Designing a minibinder against a MarR family regulator

The surface this binder covers is a mostly helical patch of leucines and phenylalanines, bordered by charged side chains, histidines and a loop. It belongs to the target, a MarR family DNA-binding transcriptional regulator from Paenibacillus.

Target sequence: MQGDRGEGHPLGRLILELRRLERNPRHYGGIGPLTPTEIHTIDAIGREEGILMSELAARLGITKGAASQMIGRLEAKALVRRTPHPGDSRSVIVSLEEQGKVAHKAHEELHRSFYNHLRSELGAEGIRTFEEGVEKFIAFLRK

The binder has 64 residues and lays two helices against this patch.

Starting design: MSEREREIRQAIRTLILLIRAYASFIRENPGTLSPEEIEYLRENKRILSRALRSFRRILEEMQQ

Backbone model:
């Protein structure tokens, strides 16, 4: 089960879909305000060495151009950085700046804590049934 | 029952479960959650509650 990564986890995806409908900016770990799309993008980049812009776009389900525009906004907020790929100068690596890592960590940790609480309430069988229901709900929302 | 009705009923069950889970999580973790974290969780719960009311109304209308 992919339970402790927020973006790939069904609950995290459901909350994001519902928050996107509201479009309300919020603070995460004192960082912000960030729209739901902005914190989603930060989570998709992650805390590691970074991600290719093309991979980020695929992960977000948008065009590379749209991803580039979104990253420009986050760069203006000093939350992410772009660097050339060392092996291919046409490729761009996107990574989090320190404040971006703070926002990501705060969001990821709270989501993980809540999900562990949910898992403890539902048990192994209950959590599987719940996750199936959430996937159907996400599918319904995207119709 | 129609496929759409089945989908709406499943969404309602999921929403009720989540609303209760958010409420119990906030209640059971007062010393570990910051005011910012509590407000984030409460907003999630409010979003789910609004969705629940909308789906219940849709289901009621389908049964008229």
């Amino acid at each position: 089960m992919q339970g402790d990564r927020g973006e790939g986890h069904p609950l995290g995806r459901l909350i994001l879909e519902l928050r996107r409908l509201e479009r309300n900016p919020r603070h995460y770990g004192g960082i912000g305000p960030l729209t739901p799309t902005e914190i989603h993008t930060i989570d998709a980049i992650g805390r590691e060495e970074g991600i290719l812009m093309s991979e980020l776009a695929a992960r977000l389900g948008i065009t590379k151009g749209a991803a580039s525009q979104m990253i420009g906004r986050l760069e203006a907020k000093a939350l992410v950085r772009r660097t050339p790929h060392p092996g291919d100068s046409r490729s761009v690596i996107v990574s989090l700046e320190e404040q971006g890592k703070v926002a990501h960590k705060a969001h990821e940790e709270l989501h993980r804590s809540f999900y562990n609480h949910l898992r403890s309430e539902l048990g192994a069988e209950g959590i599987r049934t719940f996750e199936e229901g959430v996937e159907k709900f996400i599918a319904f929302l995207r119709k | 029952m129609s496929e759409r009705e089945r989908e709406i009923r499943q969404a309602i069950r999921t929403l009720i479960l989540l609303i209760r889970a958010y409420a119990s999580f906030i209640r059971e973790n007062p010393g570990t959650l910051s005011p910012e974290e509590i407000e984030y969780l409460r907003e999630n719960k409010r979003i789910l509650s609004r969705a629940l009311r909308s789906f219940r109304r849709i289901l009621e209308e389908m049964q008229q």

Nothing here is measured: all structures and effects on binding are a model's predictions. Each mutant is built on the running best, initially the starting design, and compared with it. Mutations are always in the binder.

What happens when Tyr22 goes to Phe and Tyr40 to Leu? The mutant is a far poorer predicted binder, and the model cannot place it reliably. In the starting design, Tyr22 on the first helix rests against target Phe114. Tyr40, on the second, nestles among target Arg19, Arg26, Tyr28 and Leu110 and hydrogen-bonds to His107. Leucine has neither ring nor hydroxyl, which may explain the loss, although position 22 gives up a hydroxyl too.

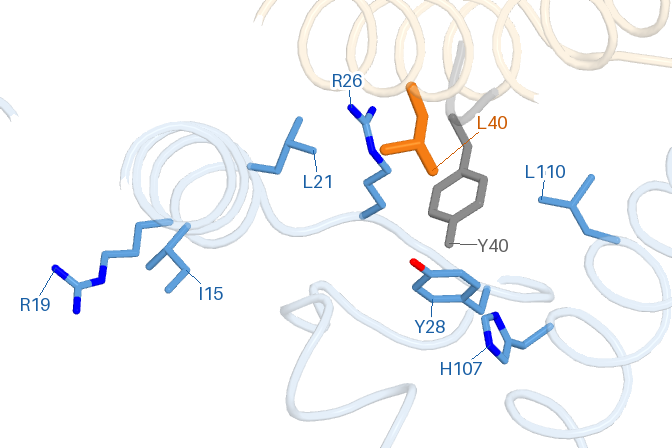
Tyr40 to Leu, with the old side chain gray, the new one orange, and target residues including Tyr28, His107 and Leu110 blue. In every panel, a dashed line is a polar contact in that particular model; the description keeps to bonds found in a majority of the models.

How does the binder take Glu7 to Leu with Leu15 to Glu? It is about as good a predicted binder as before, and neither mutation is kept. Position 7 trades contact with target Phe140 and a salt bridge to Lys143 for contact with Lys136. Glu15 still meets target Phe137, perhaps through the nonpolar stem of its side chain.

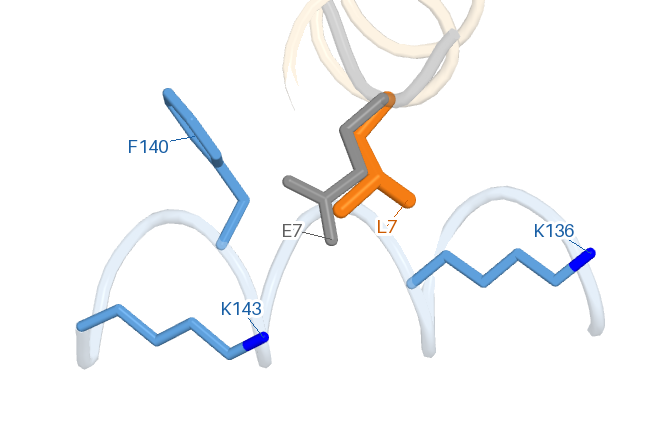
Glu7 to Leu, beside target Lys136, Phe140 and Lys143.

What about Leu15 to Phe and Arg50 to His? This is a poorer predicted binder. Phe15 reaches target Leu14 as well as Phe137, but His50 only grazes target Glu22, with which the arginine forms a salt bridge. Losing that charge pair may outweigh the added contact, or the ring at 15 may fit awkwardly.

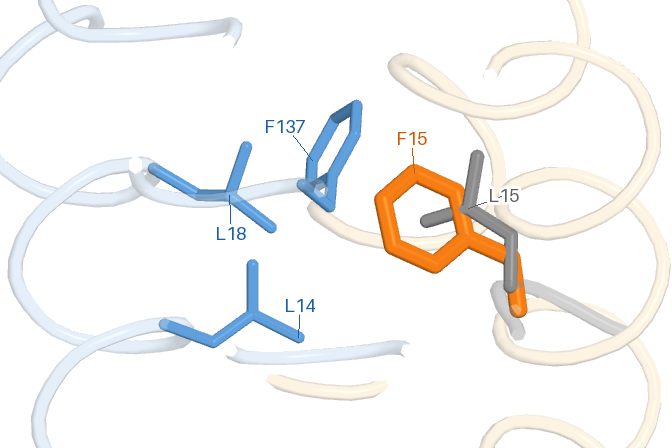
Leu15 to Phe, with target Leu14, Leu18 and Phe137.

What comes of Thr14 to Val and Phe55 to Val? The result is a comparable predicted binder, so the running best stands. Position 14 shifts from target Phe137 to Gly133, while the smaller residue at 55 keeps target Phe137 and lets go of Phe140. The lost contacts appear dispensable, unless the mutations offset each other.

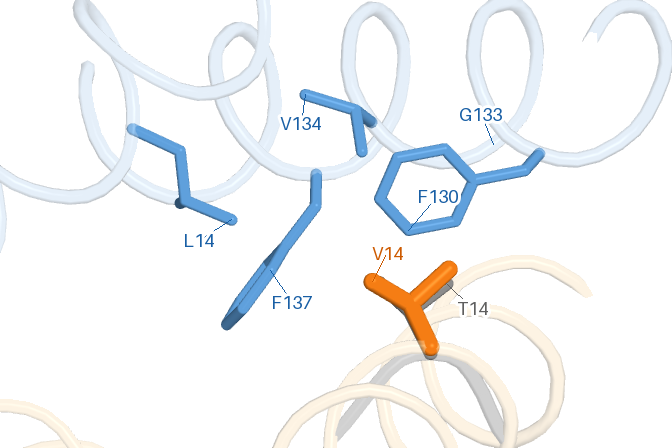
Thr14 to Val, near target Phe130, Gly133 and Phe137.

How do Ala11 to Gly and Ser24 to Thr fare? They make a poorer predicted binder. Thr24 retains serine's hydrogen bonds to target His117 and Glu121, though neighbouring binder Phe25 loses its backbone hydrogen bond to His117. Gly11 lacks the methyl group that rests on target Phe137, and glycine tends to loosen helices, so either mutation could contribute.

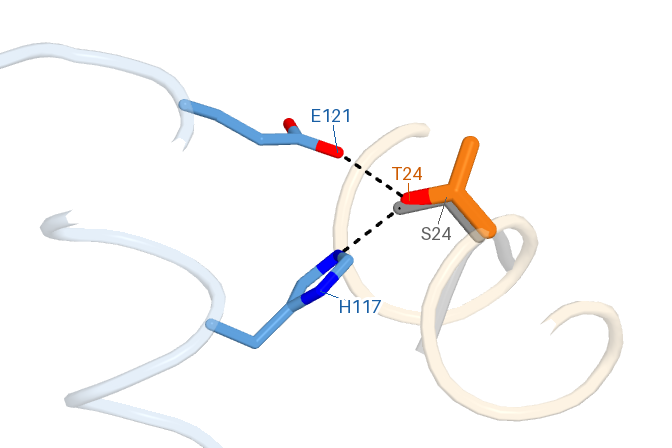
Ser24 to Thr, with target His117 and Glu121.

What if Ala11 goes to Arg and Glu39 to Met? The mutant is a much poorer predicted binder, with no dependable placement on the target. Glu39 hardly reaches target Arg26, whereas Ala11 sits directly against target Phe137. A long, charged arginine in that small space seems the likelier problem.

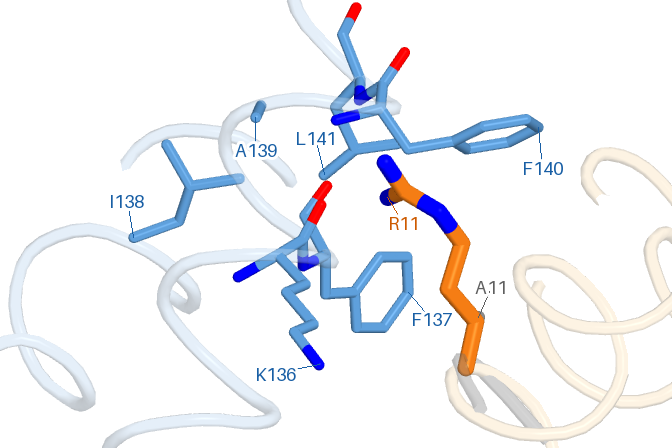
Ala11 to Arg, overlaid on the earlier design's pose near target Phe137 and Phe140.

Where do Ala21 to Asn and Tyr22 to Phe lead? They give a far poorer predicted binder, whose position the model cannot settle. Both original residues lean on target Phe114. Polar asparagine may suit that ring badly, but Tyr22 to Phe has now featured in two large losses and is also suspect.

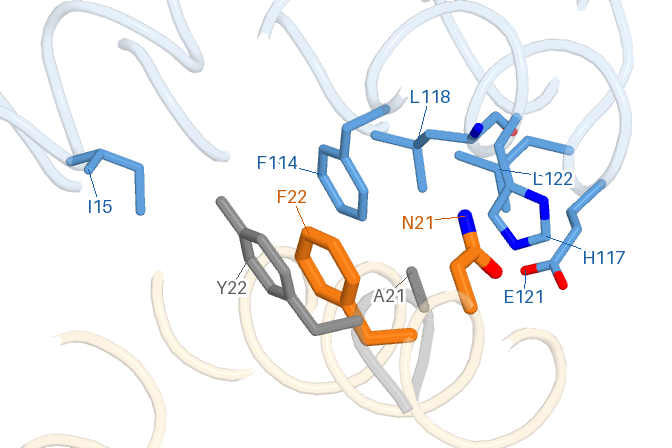
Ala21 to Asn and Tyr22 to Phe, overlaid on the earlier pose near target Phe114 and His117.

What is the effect of Leu15 to Arg with Glu37 to Ala? This mutant is a much poorer predicted binder and yields no trustworthy complex. Beforehand, Leu15 touches target Phe137 and Glu37 touches target Leu110. Arginine brings length and charge to a nonpolar patch, while alanine may fall short of Leu110.

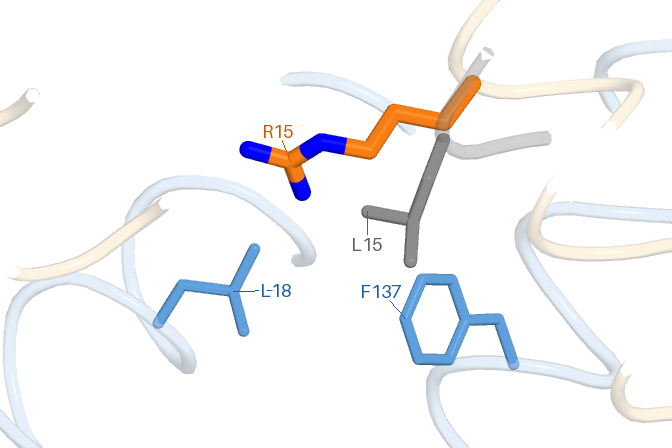
Leu15 to Arg, overlaid on the earlier pose beside target Leu18 and Phe137.

And Tyr40 to Trp with Ile47 to Lys? The pair produces a far poorer predicted binder, without a clear binding arrangement. Tryptophan may be too bulky for the tyrosine's niche by target His107. Lysine puts a positive charge where Ile47 lies against target Leu18, Arg19 and Glu22, which could also disrupt packing.

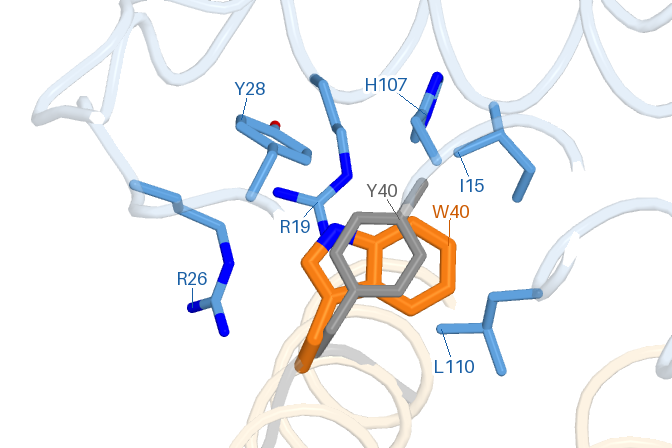
Tyr40 to Trp, overlaid on the earlier pose among target Tyr28, His107 and Leu110.

What follows from Glu7 to Gln and Leu15 to Arg? The mutant is a much poorer predicted binder, and its placement is uncertain. Glutamine cannot form Glu7's salt bridge to target Lys143, but the earlier Leu7 mutant does without it. Suspicion therefore falls on Arg15 beside target Phe137. Since glutamate is tolerated there, arginine's size or positive charge may be the trouble.

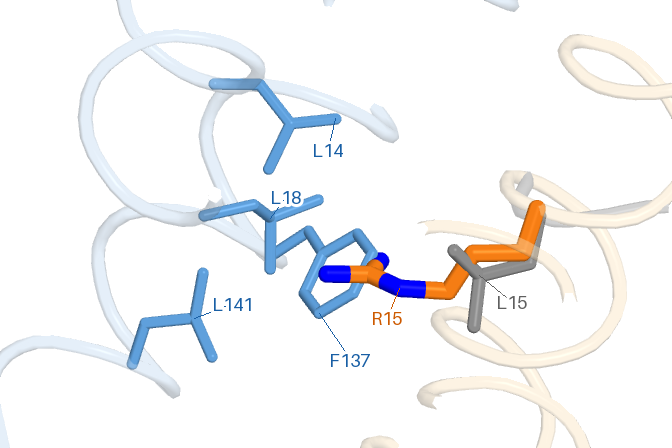
Leu15 to Arg, overlaid on the earlier pose with target Leu14, Phe137 and Leu141.

How about Glu37 to Gln and Ala51 to His? This is a better predicted binder, and it becomes the running best. Gln37 holds the contact with target Leu110 while shedding a charge. His51 reaches target Leu18, where alanine has no lasting contact. Extra packing along the second helix plausibly helps, though neither mutation is tested alone.

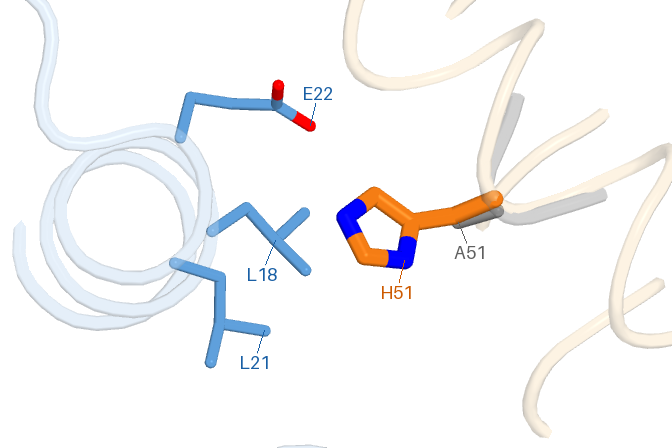
Ala51 to His, with target Leu18, Leu21 and Glu22.

What do Leu18 to Ile and Ala21 to Thr bring? The outcome is a far poorer predicted binder that the model cannot seat convincingly. Binder Leu18 fits among target Leu11, Phe114 and Phe130, with Ala21 also against Phe114. Both replacements branch close to the backbone, which may crowd this nonpolar cluster.

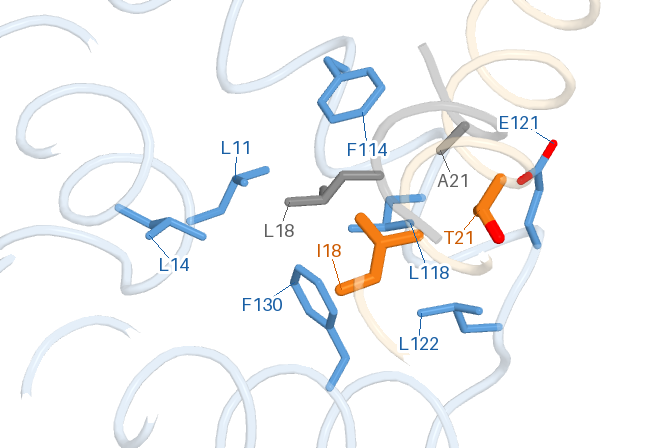
Leu18 to Ile and Ala21 to Thr, overlaid on the earlier pose near target Leu11, Phe114 and Phe130.

What happens with Leu17 to Ile and Glu43 to Asp? The mutant is a better predicted binder, and both mutations are carried forward. Ile17 keeps leucine's partners, target Leu122 and Phe130. The shorter Asp43 retains the salt bridge to target Arg26 but drops the one to Arg19. Elsewhere, binder Thr14 gains target Phe130, and binder Glu36 gains target His27 and Tyr28. The benefit may come from a subtle resettling, since contacts at the mutated positions do not explain it.

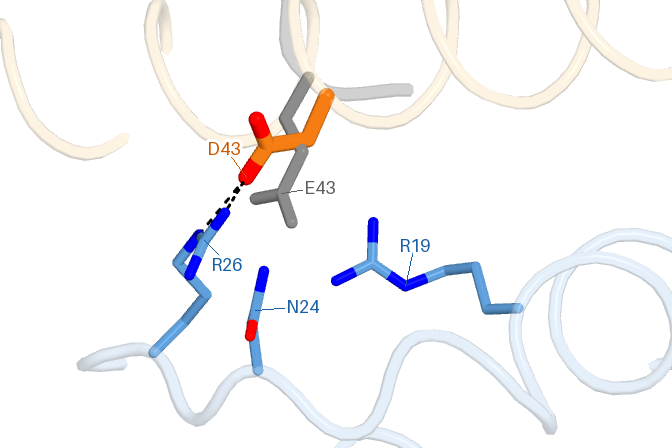
Glu43 to Asp, with target Arg19, Asn24 and Arg26.

How does Ile17 to Phe with Glu39 to Tyr turn out? It is a much poorer predicted binder, lacking a reliable modelled complex. Glu39 only brushes target Arg26, while Ile17 is tucked against target Leu122 and Phe130. That spot accepts leucine or isoleucine but may have no room for a ring.

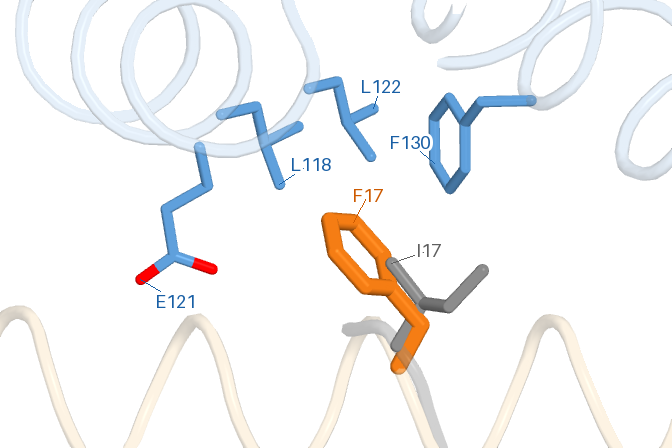
Ile17 to Phe, near target Leu118, Leu122 and Phe130.

What if Glu7 goes to Ala and Glu36 to Ala? This makes a poorer predicted binder. Ala7 still touches target Phe140 but loses the salt bridge to Lys143. Ala36 abandons the target loop, where glutamate lies against His27 and Tyr28 and hydrogen-bonds to the backbone of Gly29 and Gly30. As the Lys143 bridge seems expendable in the Leu7 mutant, the loop is probably the greater loss.

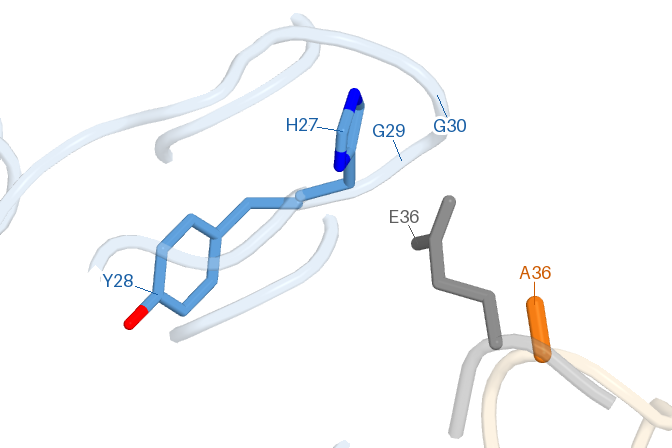
Glu36 to Ala, beside target His27, Tyr28, Gly29 and Gly30.

What results from Asp43 to Phe and Leu48 to Met? The mutant is a far poorer predicted binder, with no credible placement. Phenylalanine cannot replace aspartate's salt bridge to target Arg26. That may matter more than the change at Leu48, which only skims target Ile15 and Leu18.

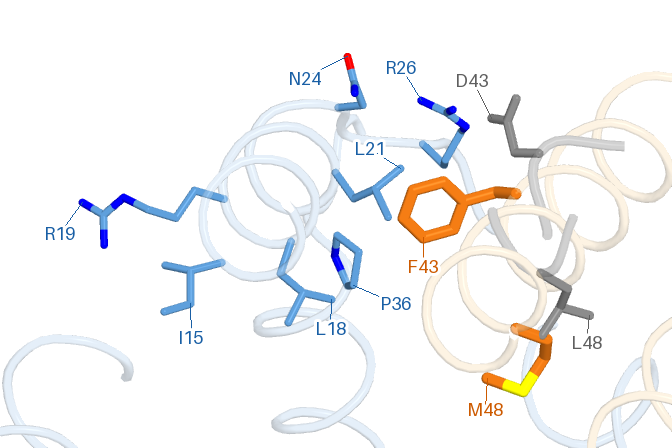
Asp43 to Phe and Leu48 to Met, with target Ile15, Leu18, Arg19 and Arg26.

The best design overall carries Leu17 to Ile, Glu37 to Gln, Glu43 to Asp and Ala51 to His, and is a far better predicted binder than the starting design.

Final design: MSEREREIRQAIRTLIILIRAYASFIRENPGTLSPEQIEYLRDNKRILSRHLRSFRRILEEMQQ

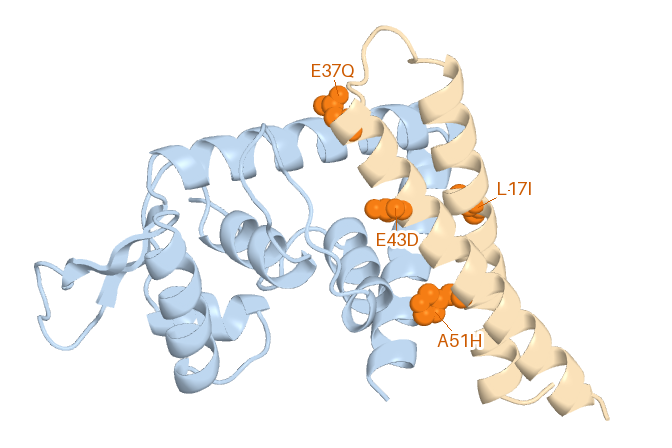
The final complex, with the target pale blue, the binder pale orange and side chains that differ from the start as orange spheres.

What does this target want from a binder? Because the mutations come in pairs, individual preferences remain inferences. On the first helix, the predictions favor alanine at 11 and 21, against target Phe137 and Phe114, and aliphatic side chains nearby: Leu15, Ile17 and Leu18. Binder Tyr22 and Phe25 help cover target Phe114, while Ser24 supplies hydrogen bonds.

On the second helix, they favor Glu36 for the target loop, Tyr40 for packing and hydrogen bonds to target His107 and His111, and a short acid at 43 facing target Arg26. Binder Ile47 and His51 cover target Leu18, and Gln37 meets target Leu110. The predictions argue against arginine at 11 or 15, aromatic rings at 17 or 43, enlarging Ala21, trimming Glu36, and replacing either tyrosine.